A nanobody against an antibiotic biosynthesis monooxygenase

An arginine sits on one of the helices of our target, an antibiotic biosynthesis monooxygenase from a Phycisphaerae bacterium. Its long side chain offers a binder both a stem to lean on and a charged tip for hydrogen bonds.

Here is the target: MAAGLALSTTRRWRISIRDVYNRKGDTMAYMLAVNLKVANYENWKKSFDGSAELRKANGEISYQLFRKAEDPNDLVMLSQWHDEESARRFLHSDELRAAQQESGVVQIPDCTVLQELDSGTL

And here is the starting nanobody: QVQLQESGGGLVQAGGSLRLSCAGSGRTSGISLMAWFRQAPGKEREFVSSIYLSSGSAVYRDSVKGRFTIARDNAANAVYLQMNSLKPEDTAVYYCAAYDLGTRKLYWGQGTQVTVSS

Here is the predicted structure of the unmutated complex.
Amino acid sequence: MAAGLALSTTRRWRISIRDVYNRKGDTMAYMLAVNLKVANYENWKKSFDGSAELRKANGEISYQLFRKAEDPNDLVMLSQWHDEESARRFLHSDELRAAQQESGVVQIPDCTVLQELDSGTL
Amino acid sequence: QVQLQESGGGLVQAGGSLRLSCAGSGRTSGISLMAWFRQAPGKEREFVSSIYLSSGSAVYRDSVKGRFTIARDNAANAVYLQMNSLKPEDTAVYYCAAYDLGTRKLYWGQGTQVTVSS
Repeated sequence: MAAGLALSTTRRWRISIRDVYNRKGDTMAYMLAVNLKVANYENWKKSFDGSAELRKANGEISYQLFRKAEDPNDLVMLSQWHDEESARRFLHSDELRAAQQESGVVQIPDCTVLQELDSGTL
Repeated sequence: QVQLQESGGGLVQAGGSLRLSCAGSGRTSGISLMAWFRQAPGKEREFVSSIYLSSGSAVYRDSVKGRFTIARDNAANAVYLQMNSLKPEDTAVYYCAAYDLGTRKLYWGQGTQVTVSS
């Protein structure tokens, strides 16, 4: 559940995706893109924040959380992970499933693991 | 709360091996996941590997897959990191971490230095 994908916003927002890609010798980070709909954002966000340490221990690096302009309970999250297998293990975990049930996610979230090919600023 | 103590670090030549240990004491009954992180000078602490204690399911950052193996010993409240084919870029302080389901917090050891020379 997206609530189990909860992230700390302060420090990770200050670390750009480019900083992660400039590390020597390592592969590019994997991006987990999640589309989810919640019954109540504040309840979901509380659960989301409460899982931050679990996500860190599973290999999550950072996240960005968005809401769709046309529906504020329709959320999009982009999170970065050290490897694909760690992200997939978390997505199928009992902890995430339980958190989704408790936090009011109203649809099965649509999750896609992506590999970033490029980024930049203009 | 749980207390963690790492050991097994040291100086090794490239291509060599080390085995790190992390012993847990204190309140260990709520610990569901244990992990290794590392921090090289001037860099942020980064994930290396983690293992769920109940299932033994283990994952690794891409750069260490095939070289490092995490293992658990639940009777000893311990985890290990077998590090083979070490490279100079593996040089870092290695930290053990444990996630407690009840408190929903990570607890950290004090770290053990690994130095890989060419």

Numbering runs sequentially along each chain, with no antibody scheme. All the structures and binding outcomes we will discuss are computational predictions, not experimental measurements.

That arginine is the target's Arg89, and the nanobody's CDR2 loop meets it along with Asn58, Ser86 and Glu95. CDR3 and several framework aromatics cover a helix carrying the target's Glu53, Leu54, Lys56 and Ala57, while polar framework residues reach its loop at His82 and Asp83. Every replacement is in the nanobody, and each variant is compared with the working design, the best one so far.

We begin with isoleucine 51 to phenylalanine, serine 57 to leucine and arginine 104 to threonine. Ile51 grazes the target's Arg89, Ser57 hydrogen-bonds to it through the backbone, and Arg104 brushes the target's Gly50 and Glu53. The calculation strongly disfavors this variant and finds no reliable placement for it. We cannot tell which replacement is responsible.

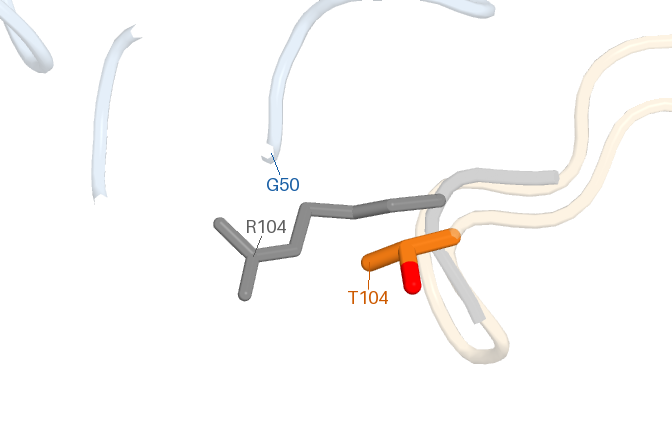
Arginine 104 to threonine near the target's Gly50, overlaid on the earlier pose, with the old side chain gray, the new one orange and the target blue. The close-ups each come from a single predicted structure, whose polar contacts are dashed; the discussion ignores those that don't recur across predictions.

Now take tyrosine 52 to glutamine, serine 57 to aspartate and valine 59 to threonine. Tyr52 hydrogen-bonds to the target's Asn58 and rests against Arg89 and Glu95. Ser57 bonds to that same arginine, and Val59 lies against the target's Glu85, Ser86 and Arg89. The variant scores far below the working design, with no dependable pose. Stripping nonpolar surface from CDR2 may be the cost.

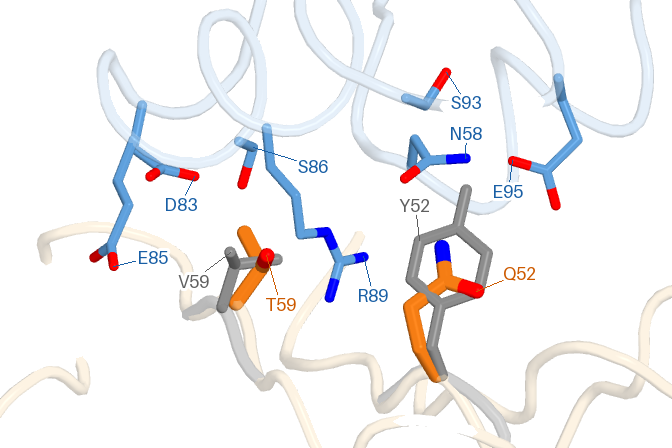
Tyrosine 52 to glutamine and valine 59 to threonine, overlaid near the target's Asn58, Ser86, Arg89 and Glu95.

Next come serine 32 to asparagine, serine 57 to tryptophan and leucine 106 to tyrosine. Ser32 skims the target's Glu95, Ser57 has its bond to Arg89, and Leu106 covers the target's Glu53, Lys56 and Ala57. This combination is expected to hurt badly, and its position is uncertain. Crowding is possible, since every side chain grows.

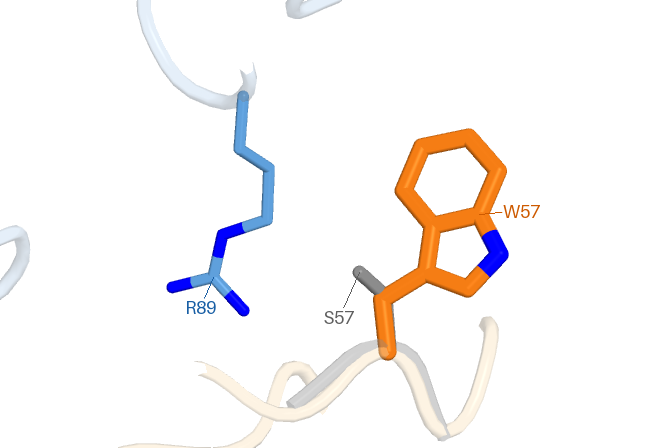
Serine 57 to tryptophan, overlaid beside the target's Arg89.

Within CDR3, we try arginine 104 to histidine, lysine 105 to arginine and leucine 106 to alanine. The two basic residues only brush the target around Glu53, while the leucine sits firmly on that helix. The modelled interface deteriorates sharply, leaving no trustworthy pose. Alanine would cover much less of the helix, though its effect is not isolated.

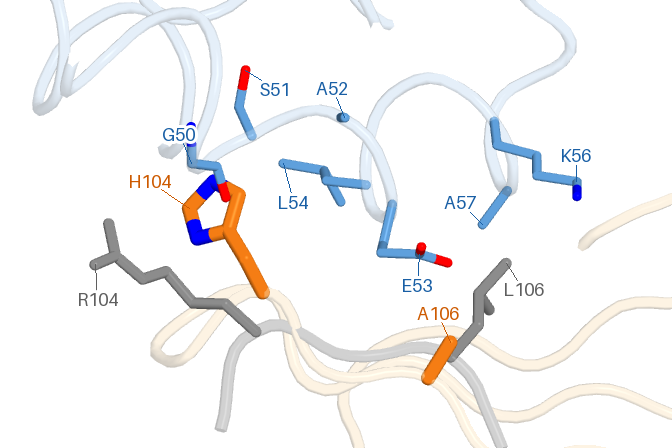
Arginine 104 to histidine and leucine 106 to alanine, overlaid near the target's Glu53, Lys56 and Ala57.

Consider alanine 58 to threonine alone, where the alanine has only glancing contact with the target's Glu85 and Arg89. It is predicted to destabilize the complex severely, and no placement is convincing. So faint a contact does not explain the result.

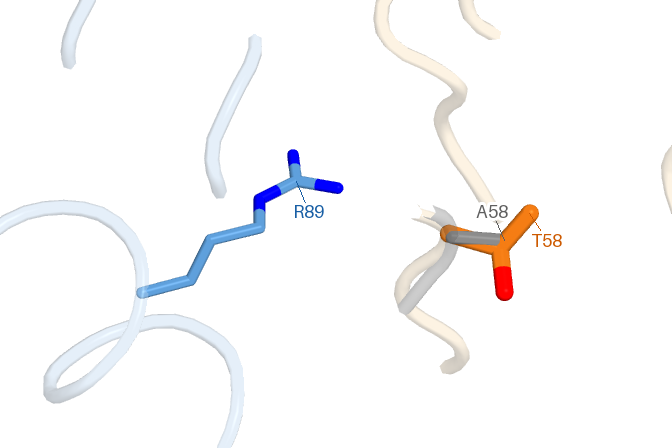
Alanine 58 to threonine beside the target's Arg89.

Then we have leucine 106 to phenylalanine, at the spot facing the target's Glu53, Lys56 and Ala57. The calculation favors it, and it becomes the working design. The ring lies on the target's Glu53, Leu54 and Ala57, and its broad face probably suits this shallow patch of carbon.

The pose shifts too. The nanobody's Ser32 gains a hydrogen bond to the target's Glu95, and its Phe47 reaches the target's Lys56. In exchange, the nanobody's Ser50 loses its bond to Arg89, and its Leu33 eases off the target's Ala57.

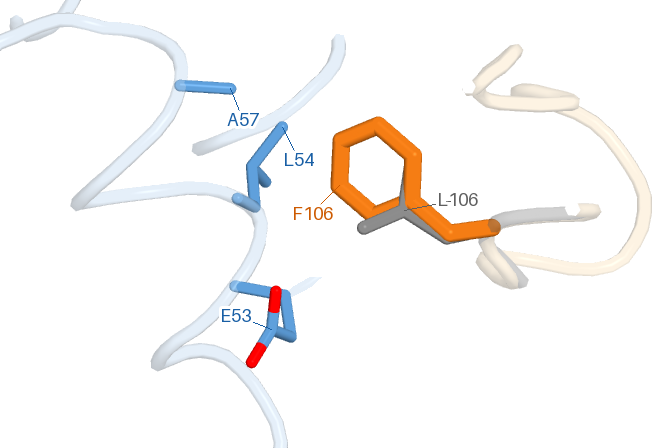
Leucine 106 to phenylalanine, with the old binder overlaid on the new pose by the target's Glu53, Leu54 and Ala57.

On this background we test serine 32 to asparagine, serine 50 to asparagine and leucine 101 to aspartate. The serines hydrogen-bond to the target's Glu95 and Ala57 backbone, respectively, and Leu101 leans on its Asp94 and Glu95. The variant scores far below the working design and cannot be placed with confidence. An aspartate facing two acids is one plausible cause, and disturbed serine bonds are another.

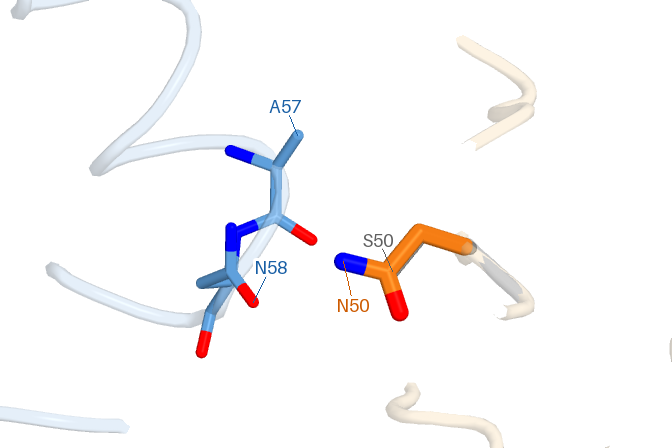
Serine 50 to asparagine, overlaid near the target's Ala57 and Asn58.

Another variant combines tyrosine 52 to asparagine, leucine 101 to threonine and arginine 104 to asparagine. Tyr52 engages the target's Asn58 and Glu95, and Leu101 its Asp94 and Glu95. In this pose Arg104 rests on the target's Ala98, bonds to its backbone and forms a salt bridge with Glu102. The set is heavily disfavored by the calculation, with no settled pose. The shorter side chains may simply fail to reach.

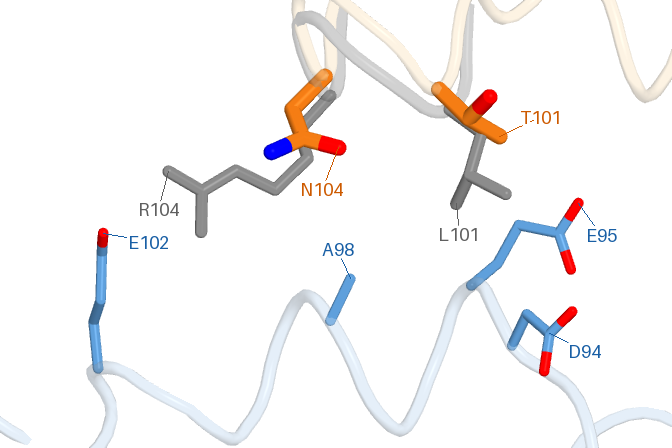
Arginine 104 to asparagine and leucine 101 to threonine, overlaid near the target's Asp94, Glu95, Ala98 and Glu102.

What about arginine 104 to tyrosine by itself, changing the partner of the target's Ala98 and Glu102? It is expected to hurt a great deal, and no reliable complex emerges. A rigid ring probably cannot follow the flexible arginine's path to the target backbone.

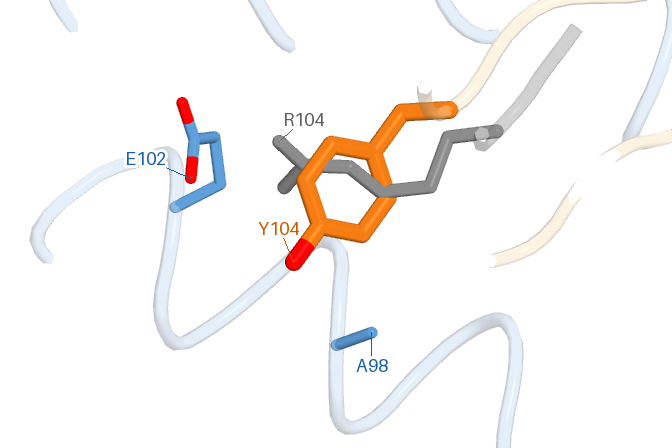
Arginine 104 to tyrosine by the target's Ala98 and Glu102.

We move to tyrosine 52 to tryptophan, serine 57 to leucine and phenylalanine 106 to leucine. These positions touch the target at Asn58 and Glu95, at Arg89, and along the Glu53 helix, respectively. The modelled interface deteriorates greatly, and the pose is unresolved. Undoing the phenylalanine probably contributes, but the CDR2 replacements may add to the damage.

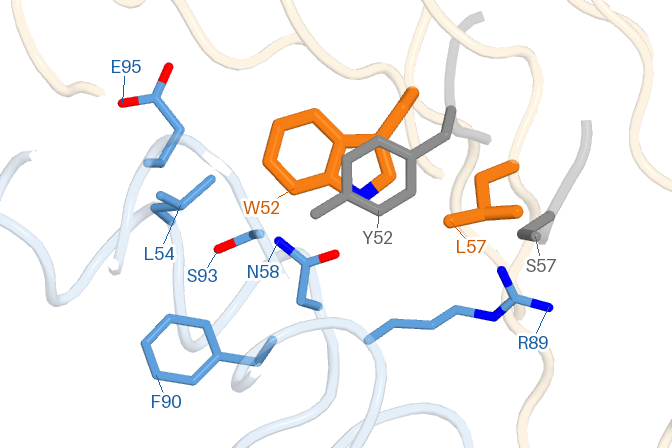
Tyrosine 52 to tryptophan and serine 57 to leucine near the target's Asn58, Arg89 and Glu95.

Next is alanine 58 to glutamine, at a position whose backbone now hydrogen-bonds to the target's Arg89. The variant scores level with the working design and is not kept. The bond persists, as we might expect for one made by the main chain.

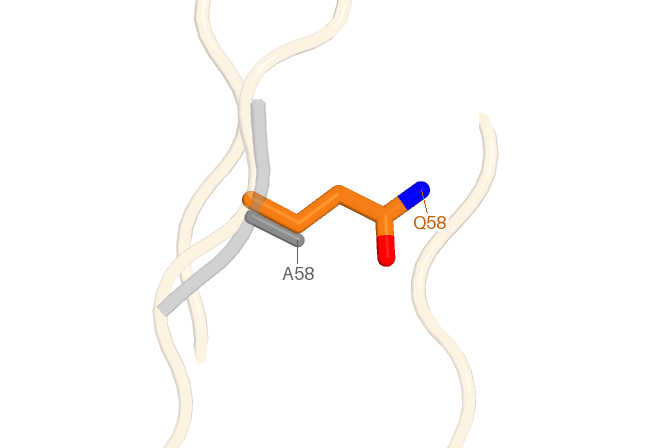
Alanine 58 to glutamine, with no target residue close enough to draw.

Its neighbor gives us valine 59 to asparagine, where the valine rests on the target's Ser86. Predicted stability is essentially unchanged, so the valine stays. Asparagine keeps that contact and adds hydrogen bonds to the target's Ser86 and Arg89, while the nanobody's Tyr52 settles against the arginine. The new bonds may only repay the cost of taking an amide out of water.

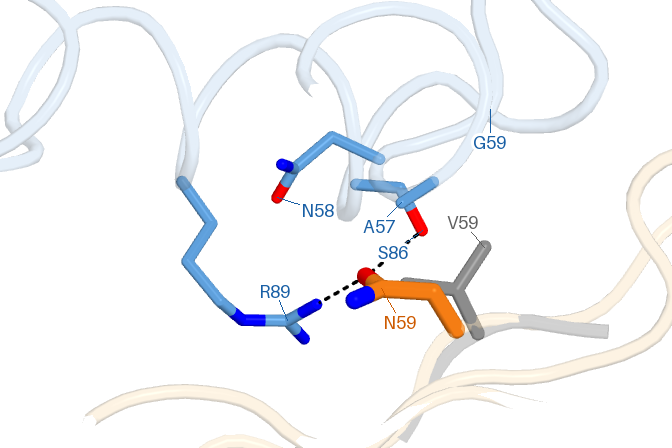
Valine 59 to asparagine near the target's Ser86 and Arg89.

Now try arginine 104 to glutamine, again opposite the target's Ala98 and Glu102. The calculation has no real preference, and we keep the arginine. Glutamine loses the salt bridge but preserves both the packing and the backbone bond at Ala98. Given the tyrosine result, a flexible hydrogen-bond donor seems to matter more here than charge.

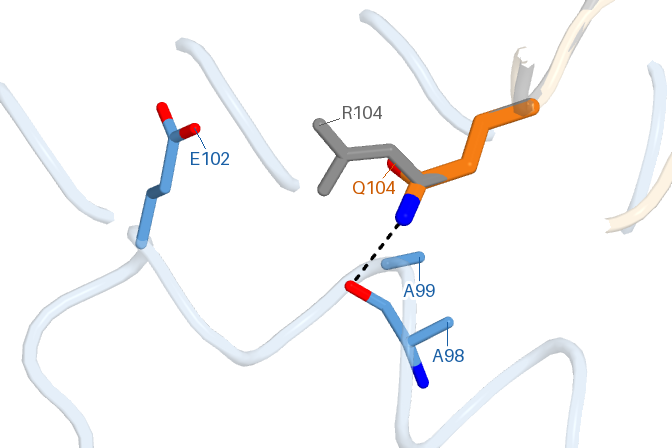
Arginine 104 to glutamine by the target's Ala98, Ala99 and Glu102.

With phenylalanine 106 to isoleucine, we alter the residue covering the target's Glu53, Leu54 and Ala57. The replacement is predicted to destabilize the complex greatly, and no credible pose remains. Hydrophobicity alone appears insufficient, since neither isoleucine nor leucine matches the flat ring.

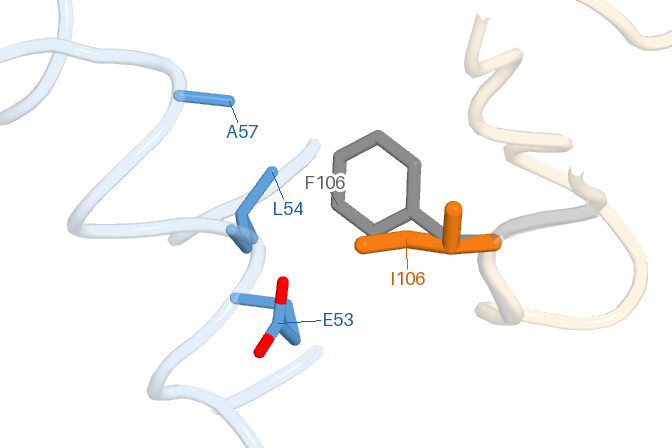
Phenylalanine 106 to isoleucine, overlaid near the target's Glu53, Leu54 and Ala57.

Take tyrosine 52 to aspartate, where the tyrosine bonds to the target's Asn58 and lies against Glu95. This scores far below the working design. The model does place it, and shows those contacts gone and the aspartate close to the negative charge of Glu95. Lost packing and repulsion are the likely reasons.

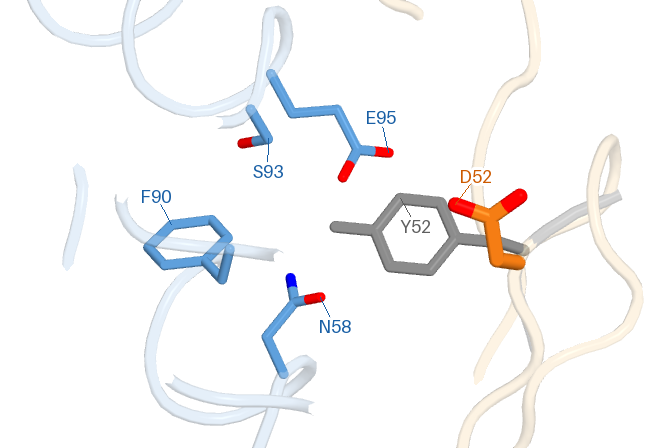
Tyrosine 52 to aspartate among the target's Asn58, Phe90, Ser93 and Glu95.

Then come leucine 33 to asparagine, tyrosine 52 to arginine and leucine 101 to threonine. Leu33 lightly touches the target's Leu54, Ala57 and Asn58, Tyr52 spans its Asn58 and Glu95, and Leu101 meets its Asp94 and Glu95. The calculation disfavors the trio by a wide margin, without a dependable placement. Any attraction between the new arginine and Glu95 apparently cannot offset the lost nonpolar surface.

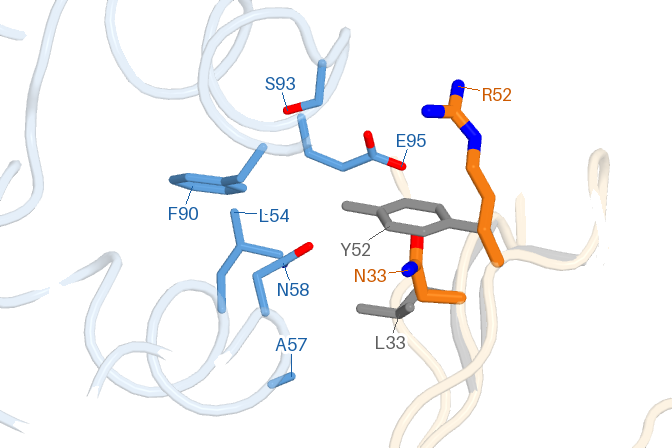
Tyrosine 52 to arginine and leucine 33 to asparagine, overlaid near the target's Leu54, Asn58 and Glu95.

Now we combine serine 55 to aspartate, valine 59 to asparagine and glycine 102 to serine. Of the old residues, only the valine has a lasting contact, with the target's Ser86. The modelled interface improves, and all three replacements enter the working design. Asn59 again bonds to the target's Ser86 and Arg89. The nanobody's Tyr52 trades packing on Asn58 for packing on Arg89, and its Arg45 gains a backbone bond to the target's Lys56.

Asp55 and Ser102 make no persistent contact with the target, and the asparagine was neutral alone. The gain therefore belongs to the combination, perhaps through loop shape or overall charge.

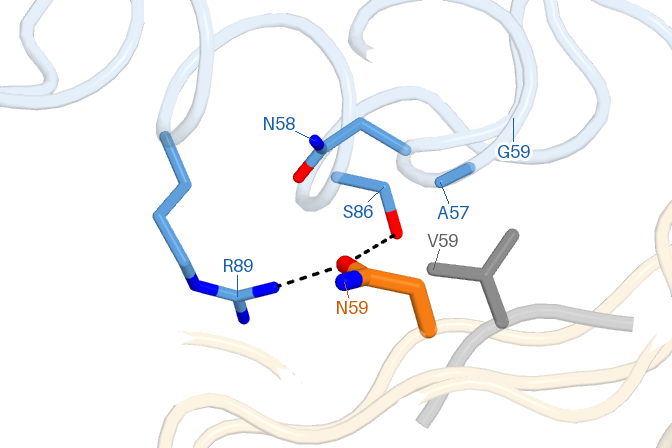
Valine 59 to asparagine with the target's Asn58, Ser86 and Arg89.

In this setting we revisit tyrosine 52 to aspartate. The tyrosine now bonds to the target's Asn58 and lies against both Arg89 and Glu95. The replacement is expected to hurt severely, and this time the pose is uncertain as well. The nearby arginine does not seem to rescue a short acid here.

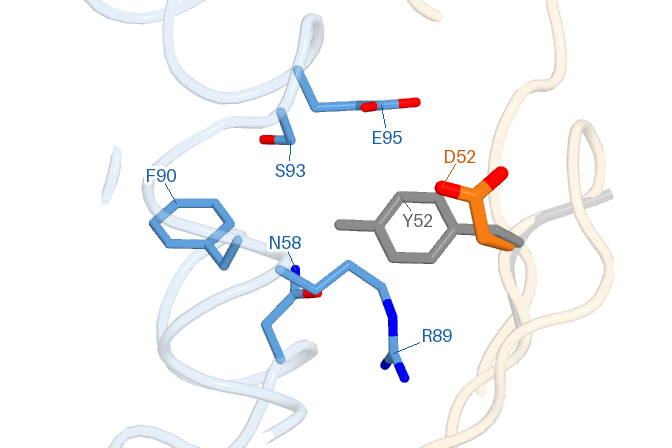
Tyrosine 52 to aspartate, overlaid near the target's Asn58, Arg89 and Glu95.

We also try alanine 58 to tyrosine, where the alanine just grazes the target's Ser86 and Arg89. It scores below the working design and is dropped. The tyrosine only skims Arg89, while contacts elsewhere rearrange, including loss of the nanobody's Arg45 bond to the target's Lys56. With glutamine tolerated and threonine strongly disfavored on earlier backgrounds, shape may matter more than size, although direct contacts say little.

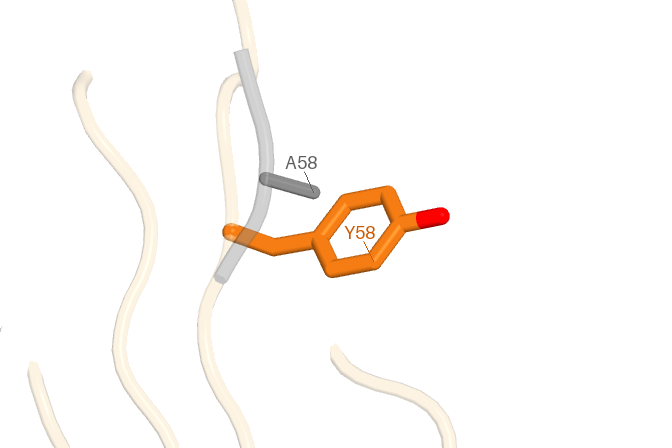
Alanine 58 to tyrosine, with no target residue close enough to draw.

The best design overall carries serine 55 to aspartate, valine 59 to asparagine, glycine 102 to serine and leucine 106 to phenylalanine. It scores far above the starting nanobody, and its predicted interface is confident.

Here is its sequence: QVQLQESGGGLVQAGGSLRLSCAGSGRTSGISLMAWFRQAPGKEREFVSSIYLSDGSANYRDSVKGRFTIARDNAANAVYLQMNSLKPEDTAVYYCAAYDLSTRKFYWGQGTQVTVSS

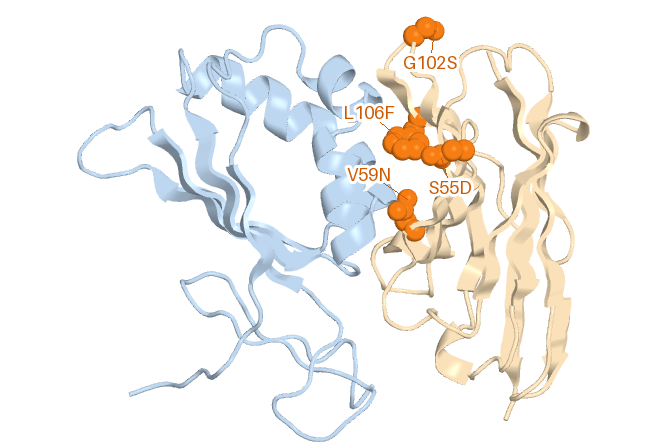
The whole final complex, with the target pale blue, the nanobody pale orange and the side chains that differ from the start as orange spheres.

So what does this target want? On its helix from Glu53 to Ala57, the predictions favor aromatic cover, with phenylalanine at nanobody position 106 alongside Phe37 and Phe47. Between the target's Asn58, Arg89 and Glu95 they favor tyrosine at position 52, which both packs and hydrogen-bonds. Facing the target's Ala98 they favor a flexible donor at position 104, either arginine or glutamine.

At position 59, opposite the target's Ser86, valine and asparagine both serve, and the favored combination pairs asparagine with Asp55 and Ser102. The final model also uses the nanobody's Ser32 and Ser50 for hydrogen bonds, Tyr99 and Leu101 for packing, and Arg61, Asp62 and Lys65 against the target's His82 and Asp83, though none of these is tested alone.

The predictions argue against aspartate at position 52, tyrosine at 104, an aliphatic side chain in place of the ring at 106, and threonine or tyrosine at 58. Above all, they favor preserving close packing, since added hydrogen bonds alone bring no clear gain here.